# Designing a nanobody against a Calidithermus roseus cupin

The target is a cupin domain protein from Calidithermus roseus, and the sequence shown may be just one domain of it. The binding site consists mainly of beta strands and neighbouring loops. The binder is a nanobody of 112 residues.

Target sequence: MAKQSGVPSPRASGATLTQVMACRLEPGCNEVMTLTYRYLPDLHREAAVQPDGILSRVLHNEGGVRTVIFAFDAGQELTEHTASRPAIVQILSGTGTLKLGADELEARPGTWVYMPAGLVHAIRAESPLILLLTLLPKE

Starting nanobody: EVQLVESGGGLVQAGGSLRLSCVASGIIFIDFYMAWYRQPPGNERDWVATIDGSSTKYADSVKGRFTVSRDNAKNTLYLQMNSLEPEDTATYYCWDDVFEIWGQGTLVTVSS

Co-folded model of the target and the binder:
Amino acid sequence: MAKQSGVPSPRASGATLTQVMACRLEPGCNEVMTLTYRYLPDLHREAAVQPDGILSRVLHNEGGVRTVIFAFDAGQELTEHTASRPAIVQILSGTGTLKLGADELEARPGTWVYMPAGLVHAIRAESPLILLLTLLPKE
Amino acid sequence: EVQLVESGGGLVQAGGSLRLSCVASGIIFIDFYMAWYRQPPGNERDWVATIDGSSTKYADSVKGRFTVSRDNAKNTLYLQMNSLEPEDTATYYCWDDVFEIWGQGTLVTVSS
Repeated sequence: MAKQSGVPSPRASGATLTQVMACRLEPGCNEVMTLTYRYLPDLHREAAVQPDGILSRVLHNEGGVRTVIFAFDAGQELTEHTASRPAIVQILSGTGTLKLGADELEARPGTWVYMPAGLVHAIRAESPLILLLTLLPKE
Repeated sequence: EVQLVESGGGLVQAGGSLRLSCVASGIIFIDFYMAWYRQPPGNERDWVATIDGSSTKYADSVKGRFTVSRDNAKNTLYLQMNSLEPEDTATYYCWDDVFEIWGQGTLVTVSS
């Protein structure tokens, strides 16, 4: 659990940001830069299935990368659409059907998909389903 | 079907206030990157304000007068507009960057 102790935070993200100091690779470098990372120990804690609904939560939005977790109740669907950015979808739990272009494919834990920008896609949950979406920068 | 629907536009006198609403349906949006844009008559659509989690940013022309906020429980994005000027006359749109959907817009007319 990533809540700060004693602080009333409405953001329940488990993320921890840590600065890392690094020098560039050039010879004679005296430049120091601050690097940060994001750490979520358990993605399943970031979203809960809602009765007869779909919940979505943005987990990360930095460096041109957007990460969103989705929780579908059984029978819920995001119908066909496209995105202007390429994306990766990962199924974390549950089962369903992915439509990718003209193809219908199984969604199950461990399913991984790369979608180029503009690909028509849809997803239907057959059981309660948790999915991670990562939007990548435009080419 | 994921949809965004704006409301709350209308005619208001200069110096007045309005609050616009954008209700999302088909999915619950928690901490989404969402934005308000406006399109003045005969002009291009201009960025107005952004909310990203709890962080907000504003176009210089509306800073101090407009406030964007959200109510996750109502799945609703708001734009509070105070000290309205005739130059604020436009159709106002909400937008999300994940599904890249626009609402249909709500017209705001500010009379002098």

Residues are numbered sequentially along each chain, not by an antibody scheme. All structures and binding effects described here come from computation, not measurement.

In the starting model, the binder's CDR1 runs along target residues I54 to V58, joined to them by backbone hydrogen bonds. Its CDR2 touches target N61, and its CDR3 reaches target R66, F70, L78 and S84, among others. Each candidate adds replacements to the running best, initially the starting nanobody, and is compared with it.

## The R66 region and the strand edge

Problem: True or false: compared with the running best, F32I/D97W changes predicted binding very little.

Solution: False; predicted binding deteriorates. In CDR3, binder D97 forms salt bridges with target R66 and R85. W97 gives these up, instead packing against target V58, N61, R66 and V68 and making a backbone hydrogen bond to R66. In CDR1, F32 rests on target S56, V58 and V68, which I32 hardly reaches. The pose shifts, and binder Y33, D52 and V98 lose contacts. The new packing apparently cannot repay these losses, though this candidate alone cannot separate the two replacements.

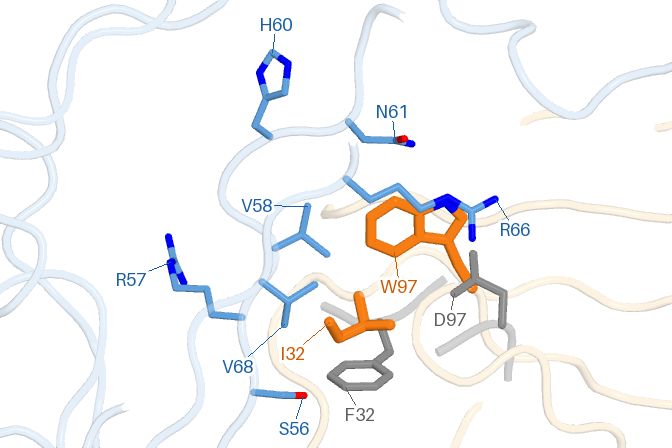
F32I/D97W near target S56, V58, N61, R66 and V68, with old side chains gray, new ones orange and target residues blue. The close-ups each come from a single predicted structure, whose polar contacts are dashed; the discussion ignores those that don't recur across predictions.

Problem: Predict the outcome of Y33N on complex formation with the target.

Solution: It is predicted to leave complex formation essentially unaffected. Both tyrosine and asparagine at this CDR1 position lie against target R66, so the ring seems dispensable. Binder D52 gains a salt bridge to R66 while binder D97 loses its bridge to R85, changes that may cancel. The running best stays.

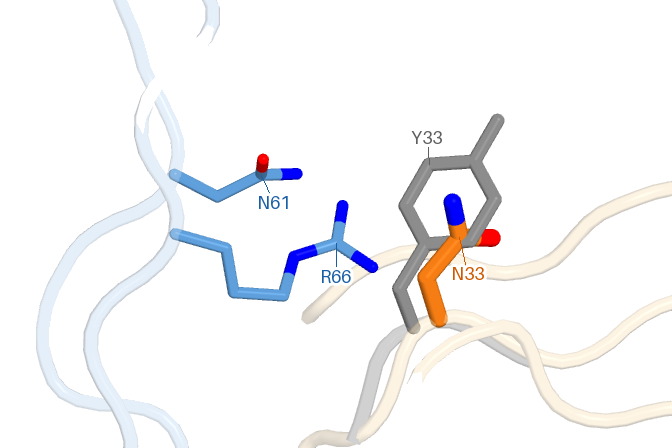
Y33N beside target N61 and R66.

Problem: Is predicted binding to the target diminished in the I27V/I28P variant?

Solution: Yes, greatly, and the model cannot place the binder reliably. In the running best, I27 of CDR1 packs against target I54, S56 and F70, while the backbone of I28 hydrogen-bonds to I54 and S56. Valine shortens the first side chain. Proline lacks an amide hydrogen and restricts the backbone, so it could plausibly break the strand pairing.

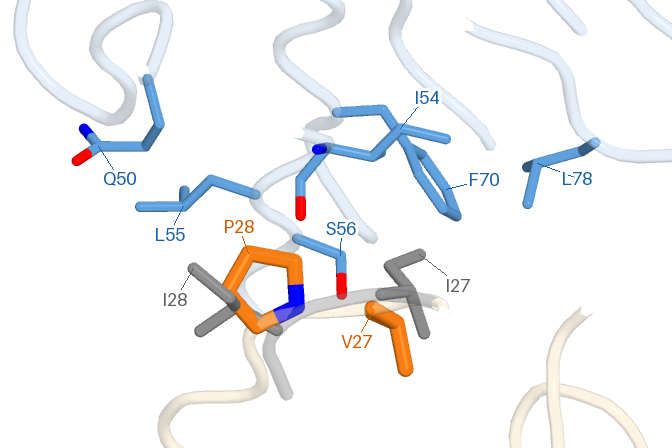
I27V/I28P overlaid on the earlier pose, near target I54, L55, S56 and F70.

Problem: Does I27K/I30T give better predicted affinity than the running best has?

Solution: No, far poorer predicted affinity, with no dependable pose. Lysine brings a charge to where binder I27 meets the hydrophobic target residues I54 and F70. Threonine is smaller and more polar than binder I30, which lies against target L55 and R57 and pairs its backbone with S56 and V58. Either replacement could loosen CDR1, and their effects are not separated.

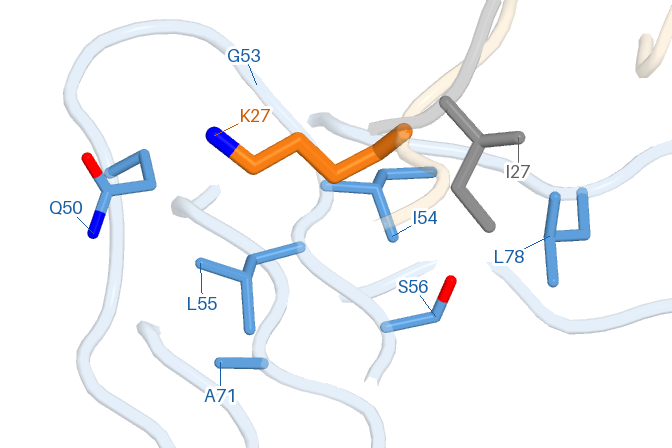
I27K overlaid on the earlier pose, near target I54, L55, S56 and L78.

## CDR1 along the target strand

Problem: I'm deciding whether to order the F32I variant. Is it expected to bind better or worse than the running best?

Solution: Neither; predicted binding is about the same, and the running best stays. Of the target contacts F32 makes with S56, V58 and V68, isoleucine keeps only V58. Binder D97 gains packing against target R66, and binder V98 leaves target L135. Since F32I alone is tolerated, the decline with F32I/D97W probably comes from D97W or from the combination.

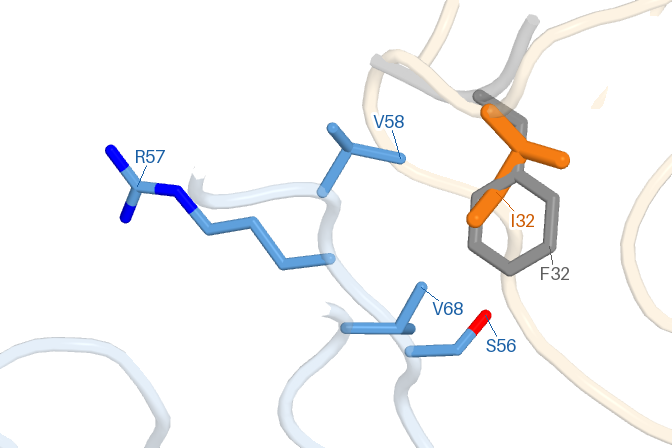
F32I near target S56, V58 and V68.

Problem: True or false: compared with the running best, I30E changes predicted binding very little.

Solution: False; predicted binding deteriorates. Glutamate retains the packing against target L55 and R57 and the backbone bonds to S56 and V58, and binder I28 even gains contact with L55. The contacts therefore do not explain the loss. One possibility is that the carboxylate sheds water beside L55 without earning a salt bridge to R57.

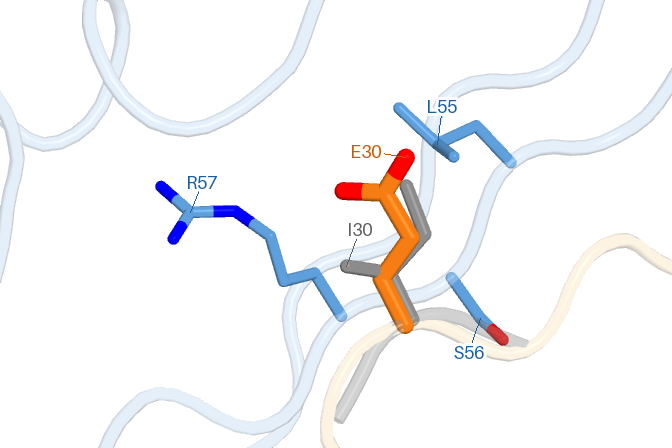
I30E beside target L55, S56 and R57.

Problem: Predict the outcome of D31S on complex formation with the target.

Solution: Complex formation is predicted to be strongly disfavoured, and no reliable pose emerges. Binder D31 only grazes target R57 and V58, so direct contacts cannot account for so large an effect. The aspartate may help shape CDR1, or offer a longer-range attraction to R57 that serine cannot.

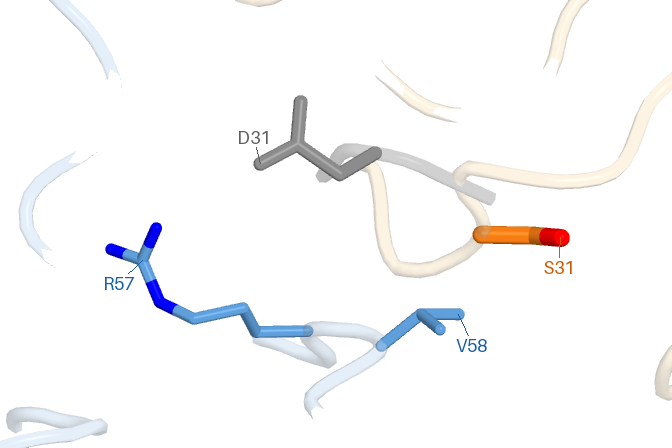
D31S overlaid on the earlier pose, near target R57 and V58.

Problem: Is predicted binding to the target diminished in the Y33H variant?

Solution: No, it is about level, and the running best stays. Histidine preserves the tyrosine's packing against target R66 and adds a hydrogen bond to it. An exposed hydrogen bond often just replaces one to water, which may be why it brings no clear benefit.

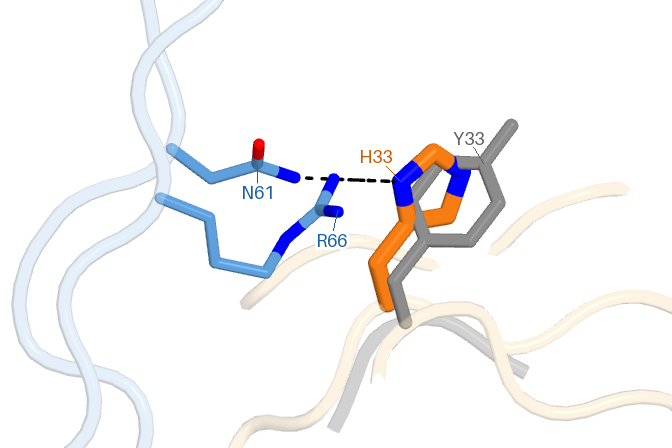
Y33H beside target N61 and R66.

Problem: Does I27V/I28Y give better predicted affinity than the running best has?

Solution: No, about equal predicted affinity, so neither replacement is kept. V27 still touches target I54 but loses S56 and F70. Y28 preserves the backbone bonds to I54 and S56 and adds packing against target V7. Binder I30 also gains target P10, and binder D97 packs against R66. Valine is tolerated here, which points to proline as the likely problem in I27V/I28P.

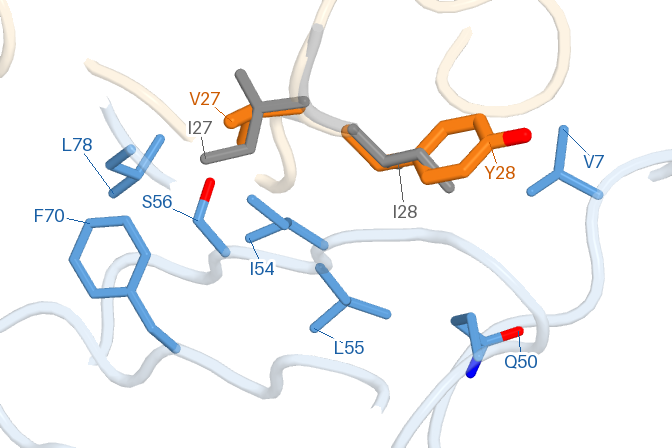
I27V/I28Y near target V7, I54, L55, S56 and F70.

## Around target V58 and L78

Problem: I'm deciding whether to order the D52N variant. Is it expected to bind better or worse than the running best?

Solution: Better; predicted binding improves, and this candidate becomes the running best. In CDR2, D52 hydrogen-bonds to target N61. N52 instead packs against target V58 and hydrogen-bonds to its backbone, in a different pose. A neutral amide can donate hydrogen bonds and is easier to bury than a carboxylate, which may explain the gain, though the whole interface has moved too.

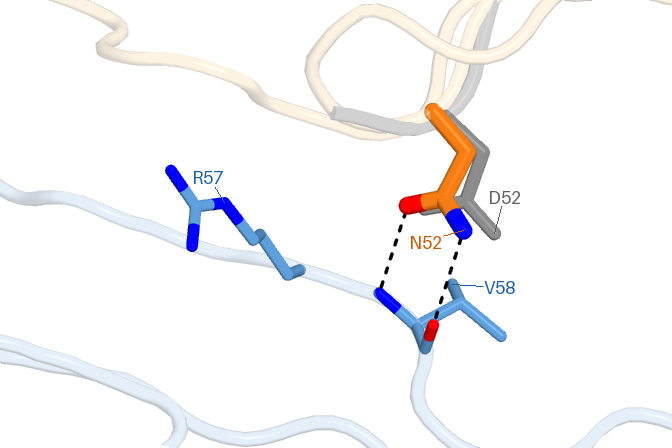
D52N near target R57 and V58, with the old binder overlaid on the new pose.

Problem: True or false: compared with the running best, F99S changes predicted binding very little.

Solution: False; predicted binding deteriorates sharply. In the current pose, F99 of CDR3 packs against target L78 and H81, whereas serine only brushes H81 and T82. The pose shifts, and a new contact between binder F32 and target L55 does not compensate. The phenyl ring probably serves as a hydrophobic anchor that serine is too small and polar to replace.

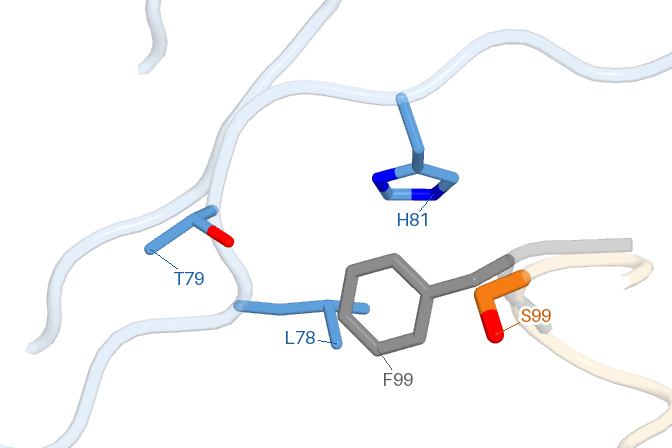
F99S near target L78, T79 and H81.

Problem: Predict the outcome of F29M/F32H on complex formation with the target.

Solution: Complex formation is predicted to be favoured, and both replacements join D52N in the running best. The pose changes again. Binder F29 skims target I54, and M29 skims S56. Binder F32 packs against I54 and S56 and pairs its backbone with S56, while H32 packs against S56 and V58 and hydrogen-bonds to both the backbone and side chain of S56. A polar ring seems well suited to this serine, but neither replacement is tested alone, so the credit belongs to the pair.

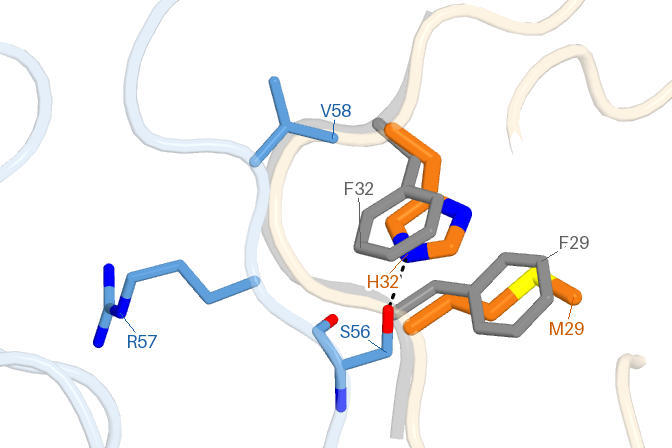
F29M/F32H near target S56, R57 and V58, with the old binder overlaid on the new pose.

## The strand and its flanking patches

Problem: Is predicted binding to the target diminished in the I30W variant?

Solution: No, it is about unchanged, and I30 stays. Tryptophan makes the same contacts as isoleucine, packing against target L55 and R57 with backbone bonds to S56 and V58. Together with I30E, this suggests that the position has room for hydrophobic bulk but suits a negative charge poorly.

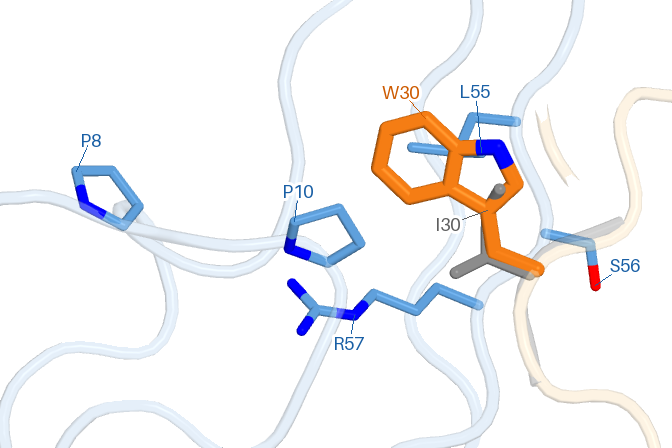
I30W near target P10, L55, S56 and R57.

Problem: Does F99Y give better predicted affinity than the running best has?

Solution: No, poorer predicted affinity. Binder F99 now packs against target F70 and L78. Tyrosine keeps both contacts and adds a hydrogen bond to target S56, so no lost contact explains the decline. Burying a hydroxyl here may cost more than the bond returns, or may disturb binder H32, which also bonds to S56.

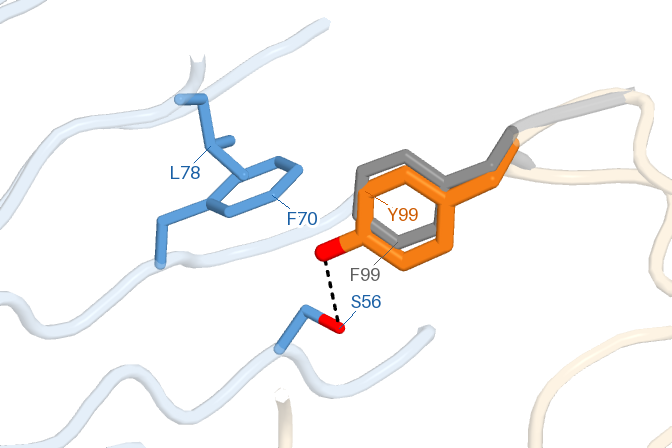
F99Y near target S56, F70 and L78.

Problem: I'm deciding whether to order the Y33E variant. Is it expected to bind better or worse than the running best?

Solution: Better; predicted binding improves, and Y33E is kept. In the running best, Y33 makes only glancing contact with target V58 and N61. Glutamate hydrogen-bonds to N61 and forms a salt bridge with R66. Binder D97 gains a backbone hydrogen bond to R66, and binder V98 moves from target V68 to R66. Charge complementarity probably supplies what neutral asparagine and histidine lack, although those are tested in the starting design.

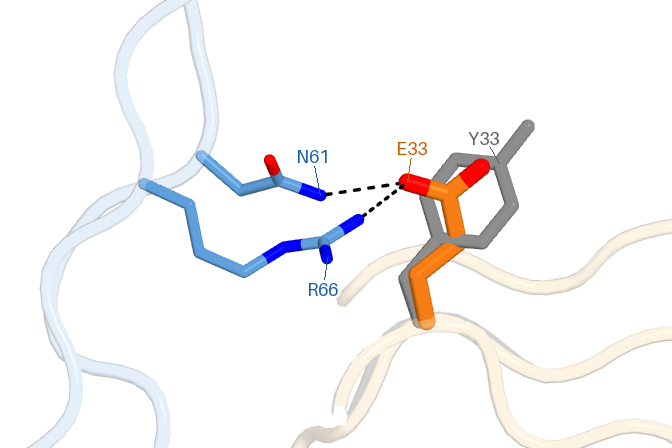
Y33E beside target N61 and R66.

## The whole interface

The best design overall carries F29M/F32H/Y33E/D52N. It is predicted to bind far better than the starting nanobody, with a confidently modelled interface. In this model, binder N52 contacts target N61 rather than V58.

Final nanobody: EVQLVESGGGLVQAGGSLRLSCVASGIIMIDHEMAWYRQPPGNERDWVATINGSSTKYADSVKGRFTVSRDNAKNTLYLQMNSLEPEDTATYYCWDDVFEIWGQGTLVTVSS

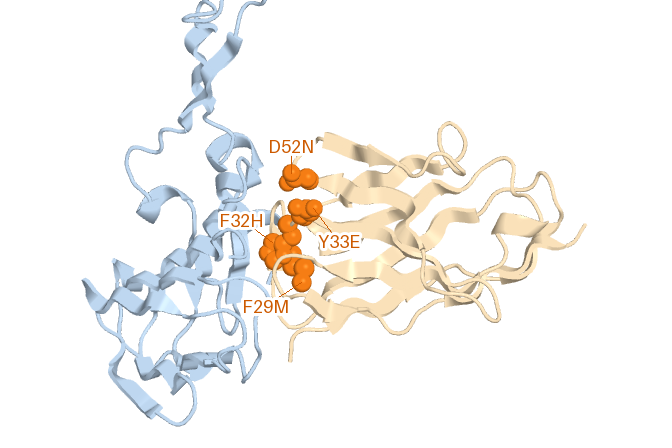
The whole final complex, with the target pale blue, the binder pale orange and side chains that differ from the start as orange spheres.

The predictions favour a CDR1 whose backbone pairs with target I54, S56 and V58 through binder positions 28 and 30, with hydrophobic side chains at 27 and 30 and aspartate retained at 31. Histidine at 32, tested together with M29, complements target S56. Around target N61 and R66, they favour acidic residues at binder positions 33 and 97 and a neutral amide at 52. Binder F99 covers target F70 and L78, while binder E100, never varied, hydrogen-bonds to target S84.

The models argue against glutamate at 30, serine at 31, and serine or tyrosine at 99. Proline at 28, tryptophan at 97 and the I27K/I30T combination also look best avoided, though that evidence comes from paired replacements.